# Shaping a nanobody against a Deminuibacter soli immunity protein

The target is an immunity protein 40 domain-containing protein from Deminuibacter soli, possibly a single domain of it. The binder is a 125-residue nanobody, numbered sequentially rather than by an antibody scheme. Every structure and binding outcome here is predicted, not measured.

Target: MQLMNFYAARIPILGGDIYECTNNVMSSNYDNWYCDKLPGEATDEFLNRSIMKSKNYIEAYQNKDPDKIFFVLVPAI

Starting design: EVQLLESGGGLVQPGGSLRLSCAASGRTFSLGEMGWFRQAPGKGREFVATILWIDGSTYYGDSVKGRFTISRDNSKNTAYLQMNSLRAEDTAVYYCAASRYLLVLPYLPAGYAYWGQGTQVTVSS

Predicted structure:
Amino acid sequence: MQLMNFYAARIPILGGDIYECTNNVMSSNYDNWYCDKLPGEATDEFLNRSIMKSKNYIEAYQNKDPDKIFFVLVPAI
Amino acid sequence: EVQLLESGGGLVQPGGSLRLSCAASGRTFSLGEMGWFRQAPGKGREFVATILWIDGSTYYGDSVKGRFTISRDNSKNTAYLQMNSLRAEDTAVYYCAASRYLLVLPYLPAGYAYWGQGTQVTVSS
């Protein structure tokens, strides 16, 4: 549960990108997700929502060759 | 699952060199990054270096840039940390770490799911 390490450290995830490795070349396949803080959203609410959105996106992402798929994580500071 | 085993630590004089190794086993082709952190007594884990497993791109902490070099040998599933010009402040337990993700902020320990047991590096007269 690697994303729970970000939750434990209180670090929200702003989003991420998906890269594919073909013939040792890494390239974006243009899939992505993002989670911006909403107006009036509390810090703890944003943390939880951003982590859960990222977890759900990654877990639902289907790929026929998962050993060639890499998720790029963009955490908030 | 990925298991990491560090080696190469020891006692060295200031100005000396050491090379650390981190052997990865298990599902190593699913790794995005491998790197090193270090922890001196009473301090938190400090980022040292990371290397992207697939293309070999590297990133270094400011305190070690120019002195340390991270590299890898894919045929051995091993990452190396060459440490030159060692100083007393480099004394720490060095931990190998790995992530299934590519990390925009590789200096955050939260990005790494797999950790070795640590190897002691001591720089002293």

The nanobody sits mainly on its CDR3. Its L102 and V104 pair backbone to backbone with the target's strand at F71 and L73, while its Y101 lies among target Q2, L3, I58, F71 and L73. Further along, CDR3 covers the target's P75 and I77 and returns past its N-terminal helix. CDR1 reaches target D67, and CDR2 meets C21 and M26.

Replacements are always in the nanobody, and the residues they contact are the target's unless stated otherwise.

## Round 1

S99->V and Y112->W change both ends of CDR3, where S99 hydrogen-bonds to Q2 and Y112 grazes Q2 and N5. The pair is expected to hurt badly, and the nanobody cannot be placed reliably. Valine lacks serine's hydroxyl and tryptophan needs more room, so either could be responsible.

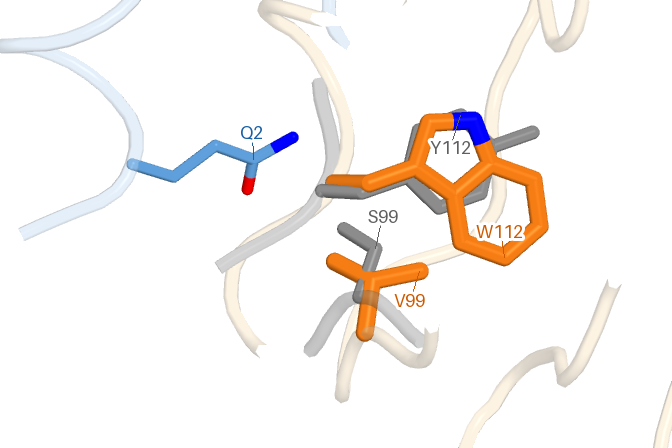
S99->V and Y112->W near target Q2, with old side chains gray, new ones orange and target residues blue. Here and below, any dashes link polar atoms that lie close in one sampled model; a bond that most other predictions lack is treated as absent in the text.

## Round 2

F29->W enlarges the CDR1 ring resting against D67, and Y112->H shrinks the ring near Q2 and N5. Together they are expected to hurt. The binding position becomes uncertain, leaving no contacts to explain why.

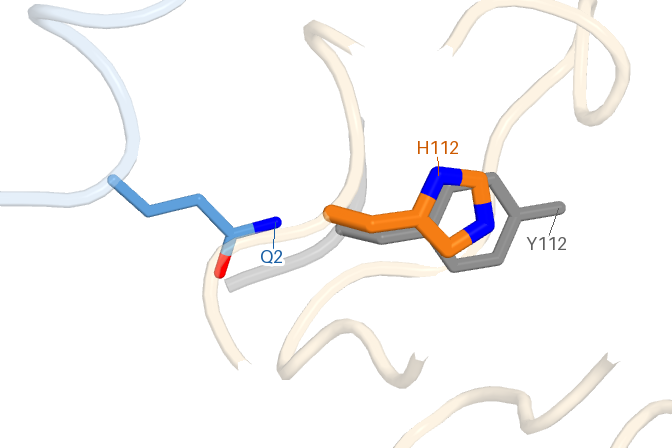
Y112->H beside target Q2.

## Round 3

Next come L102->F and Y112->F. L102 lies against F70 and V72 while its backbone pairs with the strand, and Y112 only skims the target. Predicted binding suffers greatly, with no dependable placement. A rigid ring at 102 may crowd the pairing, though Y112's lost hydroxyl could also matter.

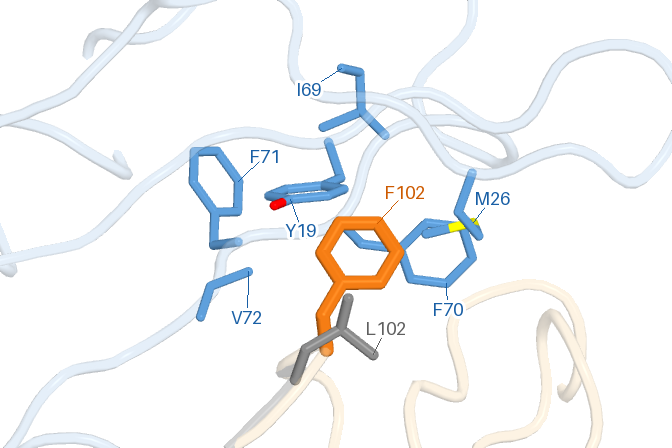
L102->F, laid onto the earlier design's pose, among target M26, F70, F71 and V72.

## Round 4

I54->P alters the CDR2 contact with C21 and M26, and A113->D puts a charge where alanine touches Q2. This is expected to help, and both enter the working design.

P54 keeps its partners and adds F70, so its compact ring may suit this hydrophobic patch. D113 only brushes L3 and N5. The gain comes even though S99 and G111 lose their hydrogen bonds to Q2, and Y101 its contact with F71.

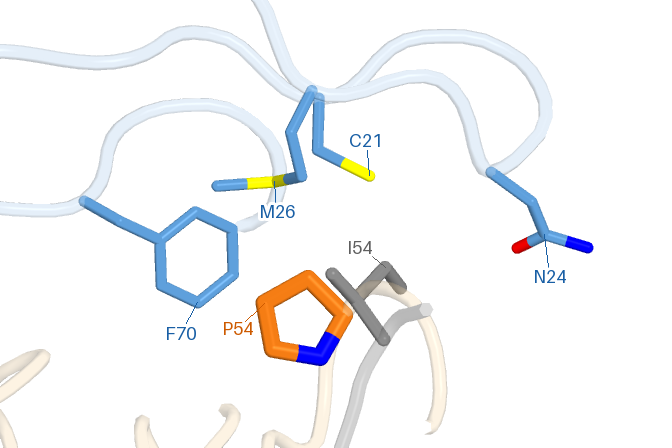
I54->P against target C21, M26 and F70.

## Round 5

In CDR1, G32->A adds a methyl where glycine just reaches F70, and E33->L replaces a residue with no persistent target contact. The change is expected to help, so both are carried forward.

A32 now rests against F70, plausibly filling a small gap, while L33 stays off the target. Elsewhere, the nanobody's S30 meets P66 and hydrogen-bonds to D67, R100 bonds to Q2, and A110 leaves N5. Neither replacement can be credited alone.

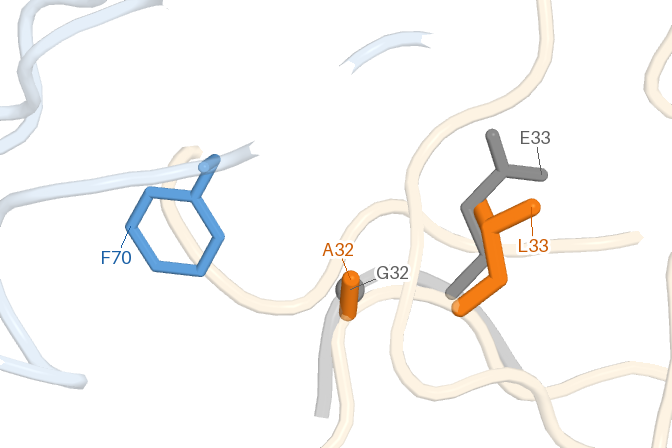
G32->A and E33->L near target F70.

## Round 6

V104->W enlarges a residue that pairs with L73 and touches V74, and A110->H enlarges one facing F6. The pair is expected to hurt a great deal.

W104 keeps the pairing and adds V72, and H110 spreads across N5, F6, A9 and I11. However, S30 loses its contacts and R100 its bond to Q2. The added bulk may nudge the nanobody out of its better fit.

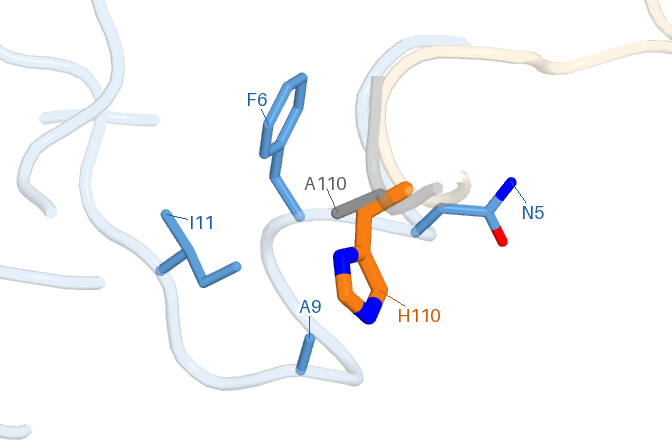
A110->H against target N5, F6, A9 and I11.

## Round 7

Y101->Q and L103->W replace two neighbors of L73. In the working design, Y101 also hydrogen-bonds to Q2 and lies against L3 and I58. The predicted harm is large, and no trustworthy complex emerges. Glutamine probably fills the tyrosine's pocket poorly, and tryptophan may be too big beside it.

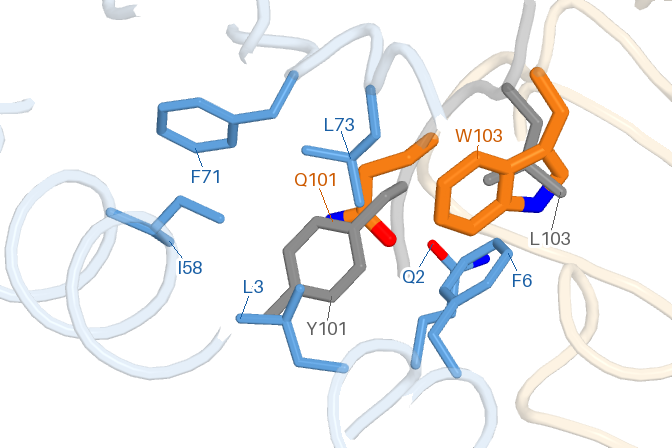
Y101->Q and L103->W among target Q2, L3, F6, I58, F71 and L73.

## Round 8

R100->S shortens a side chain that lies along Q2 and bonds to it. D113->A removes a carboxylate that by now hydrogen-bonds to L3's backbone. These are expected to hurt.

S100 makes a backbone bond to Q2, and A113 merely touches that residue. S99 regains its Q2 bond, but Y101 loses its own, and S30 disengages. Alanine's inability to reproduce the bond to L3 is one plausible cost.

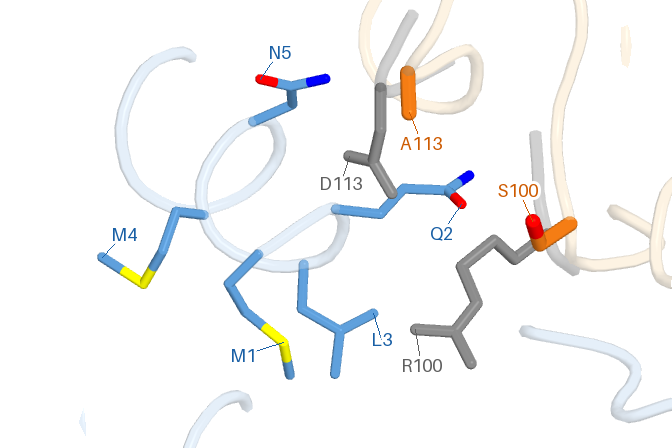
R100->S and D113->A beside target M1 through N5.

## Round 9

Y101->Q now comes with A110->I, replacing the ring against L3, I58 and L73 and the methyl against F6. Binding is expected to suffer severely, and the placement is again unreliable. Glutamine at 101 has fared poorly with different partners, which casts suspicion on it.

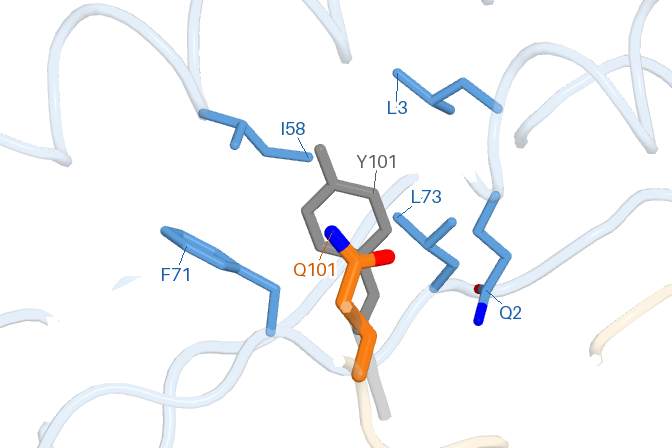
Y101->Q among target Q2, L3, I58, F71 and L73.

## Round 10

Y101->F removes the hydroxyl from the tyrosine bonded to Q2, and D113->S shortens the residue bonded to L3's backbone. The combination is expected to hurt.

F101 still fills the pocket and reaches F71, while S113 touches Q2. Both original hydrogen bonds disappear, as do S30's contacts and P54's with C21, though Y114 gains a bond to Q2. The ring seems enough to preserve the placement, with the polar groups perhaps refining it.

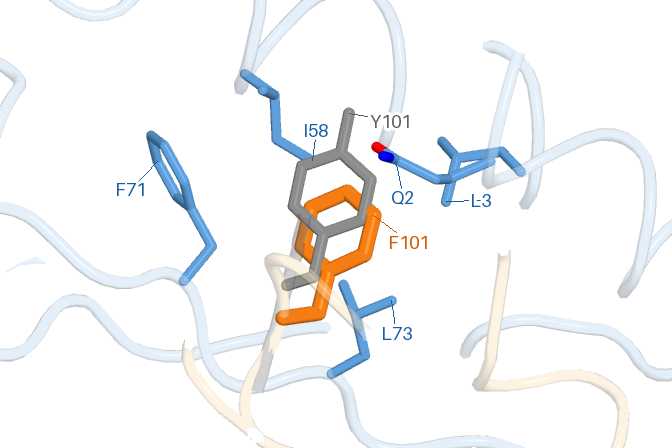
Y101->F among target Q2, L3, I58, F71 and L73.

## Round 11

D55->Y replaces a CDR2 residue touching M26, and L103->I reshapes the side chain against L73. The prediction is that this hurts.

Y55 reaches N24 and V25 and bonds to N24's backbone, and I103 keeps L73. Across the interface, R100 and Y101 lose their bonds to Q2, while Y114 gains one. The new peripheral contacts may come at the expense of CDR3's fit.

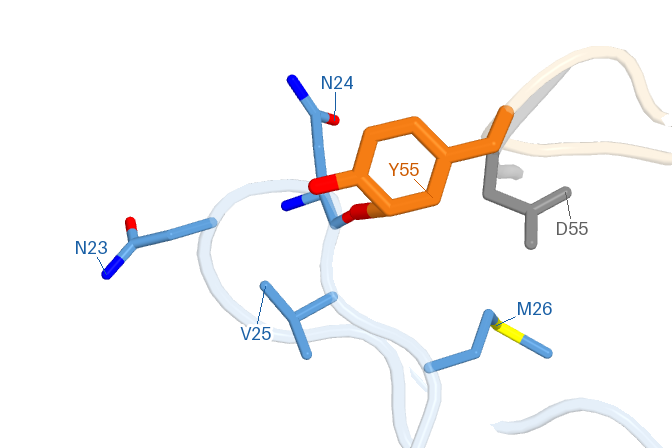
D55->Y beside target N24, V25 and M26.

## Round 12

P54->T changes the residue against C21, M26 and F70, and R100->H the one bonded to Q2. A large loss in binding is expected.

T54 gives up C21, and the neighboring D55 lets go of M26. H100 leaves Q2 and only grazes F70. Two separate anchors thus seem to loosen at once.

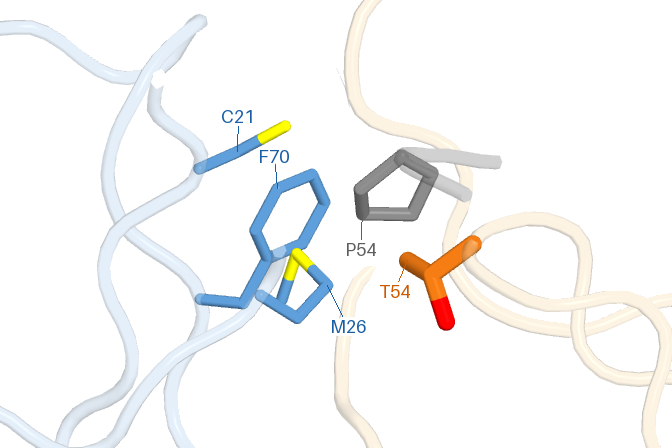
P54->T near target C21, M26 and F70.

## Round 13

L103->M makes the side chain against L73 more flexible. Y112->Q removes the ring from a residue whose backbone now bonds to N5. Together they are expected to hurt considerably.

Q112 keeps that bond, but M103 only skims F6, V72 and L73, and S30 detaches. Leucine may seat more snugly here, and Y112's ring may support the loop in ways target contacts do not reveal.

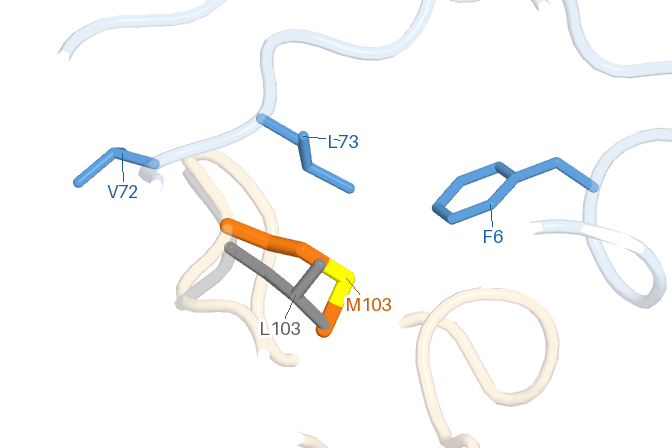
L103->M near target F6, V72 and L73.

## Round 14

A32->P and L102->Q both alter contacts with F70, and L102 also covers V72. The expected harm is severe, with the nanobody's position left unresolved. Proline may distort CDR1, while glutamine brings a polar amide to a greasy surface.

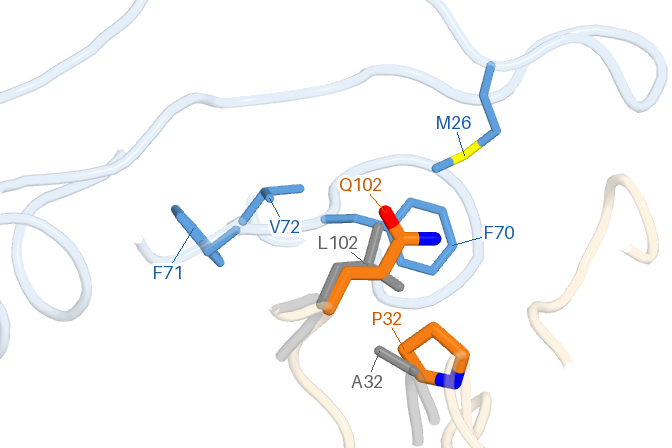
A32->P and L102->Q near target M26, F70, F71 and V72.

## Round 15

L103->E places a charge at the L73 contact, and Y112->N shrinks the residue backbone-bonded to N5. This is expected to hurt greatly, and no convincing arrangement is found. Burying a carboxylate against leucine would be costly, though the missing tyrosine may contribute.

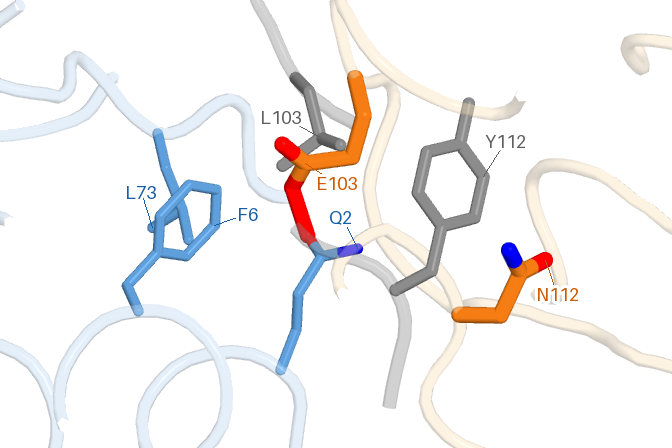
L103->E and Y112->N near target Q2, F6 and L73.

## Round 16

Y101->L and L102->R change adjacent residues, one against L3, I58 and L73, the other against F70 and V72. Predicted binding falls steeply, and the complex has no reliable geometry. Leucine probably underfills the ring's space, and arginine is a poor match for hydrophobic neighbors.

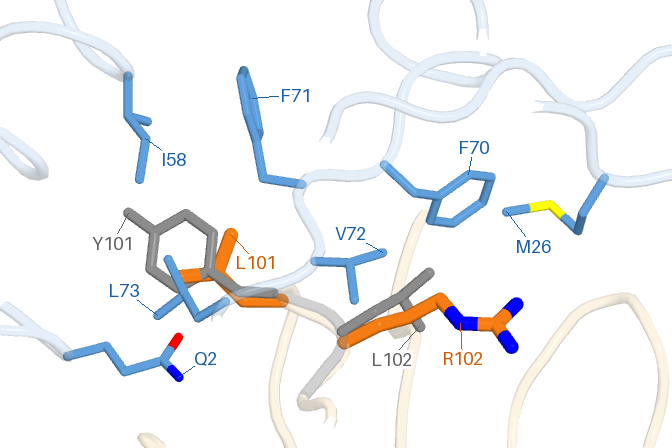
Y101->L and L102->R among target Q2, I58 and F70 through L73.

## Round 17

R100->N shortens the residue bonded to Q2. V104->T swaps a methyl for a hydroxyl where valine pairs with L73 and touches V74. The pair is expected to help, and both are kept.

T104 preserves valine's contacts, probably because it has the same branched, strand-friendly shape. N100 still bonds to Q2, Y114 joins it, and Y101 settles against Q2 too, suggesting a better arrangement around that glutamine. S30's contacts vanish here as well, so their loss alone is a weak explanation for earlier setbacks.

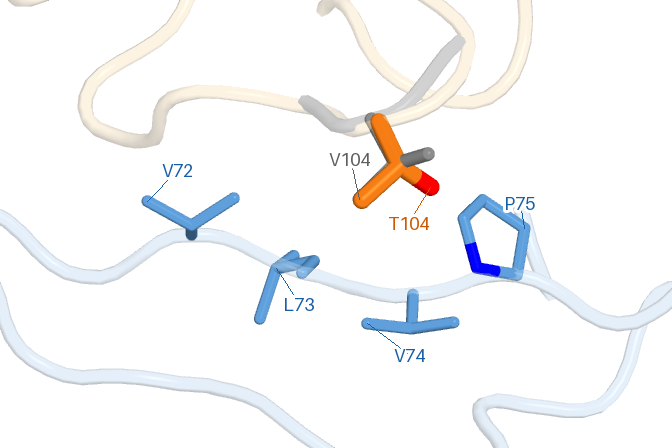
V104->T along target V72 through P75.

## What this target wants

The best design carries I54->P, A113->D, G32->A, E33->L, R100->N and V104->T. It is predicted to bind far better than the starting design, with a confidently modelled interface.

Final design: EVQLLESGGGLVQPGGSLRLSCAASGRTFSLALMGWFRQAPGKGREFVATILWPDGSTYYGDSVKGRFTISRDNSKNTAYLQMNSLRAEDTAVYYCAASNYLLTLPYLPAGYDYWGQGTQVTVSS

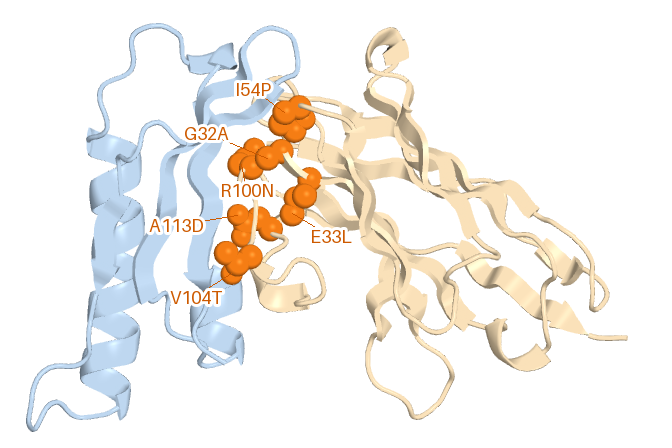
The final complex, with the target pale blue, the nanobody pale orange and side chains that differ from the start as orange spheres.

Because replacements came in pairs, preferences at single positions are inferences. The predictions favor a CDR3 that pairs with the target's F71 to L73 strand, using tyrosine at 101, leucines at 102 and 103, and a small branched residue at 104. The nanobody's L105 and L108 cover the target's P75, and L105 also reaches I77.

Around that core, they favor compact nonpolar side chains: the nanobody's A32 and P54 against target F70, P54 also against C21 and M26, and A110 against F6. The target's N-terminus suits polar partners, with the nanobody's N100, Y101 and Y114 bonding to Q2, and D113 to L3's backbone.

The predictions argue against losing the ring at 101, putting polar, charged or bulky residues at 102 and 103, and enlarging 104 or 110 simply to reach more surface. Y112 is also best retained, since every variant that replaced it is predicted to bind worse.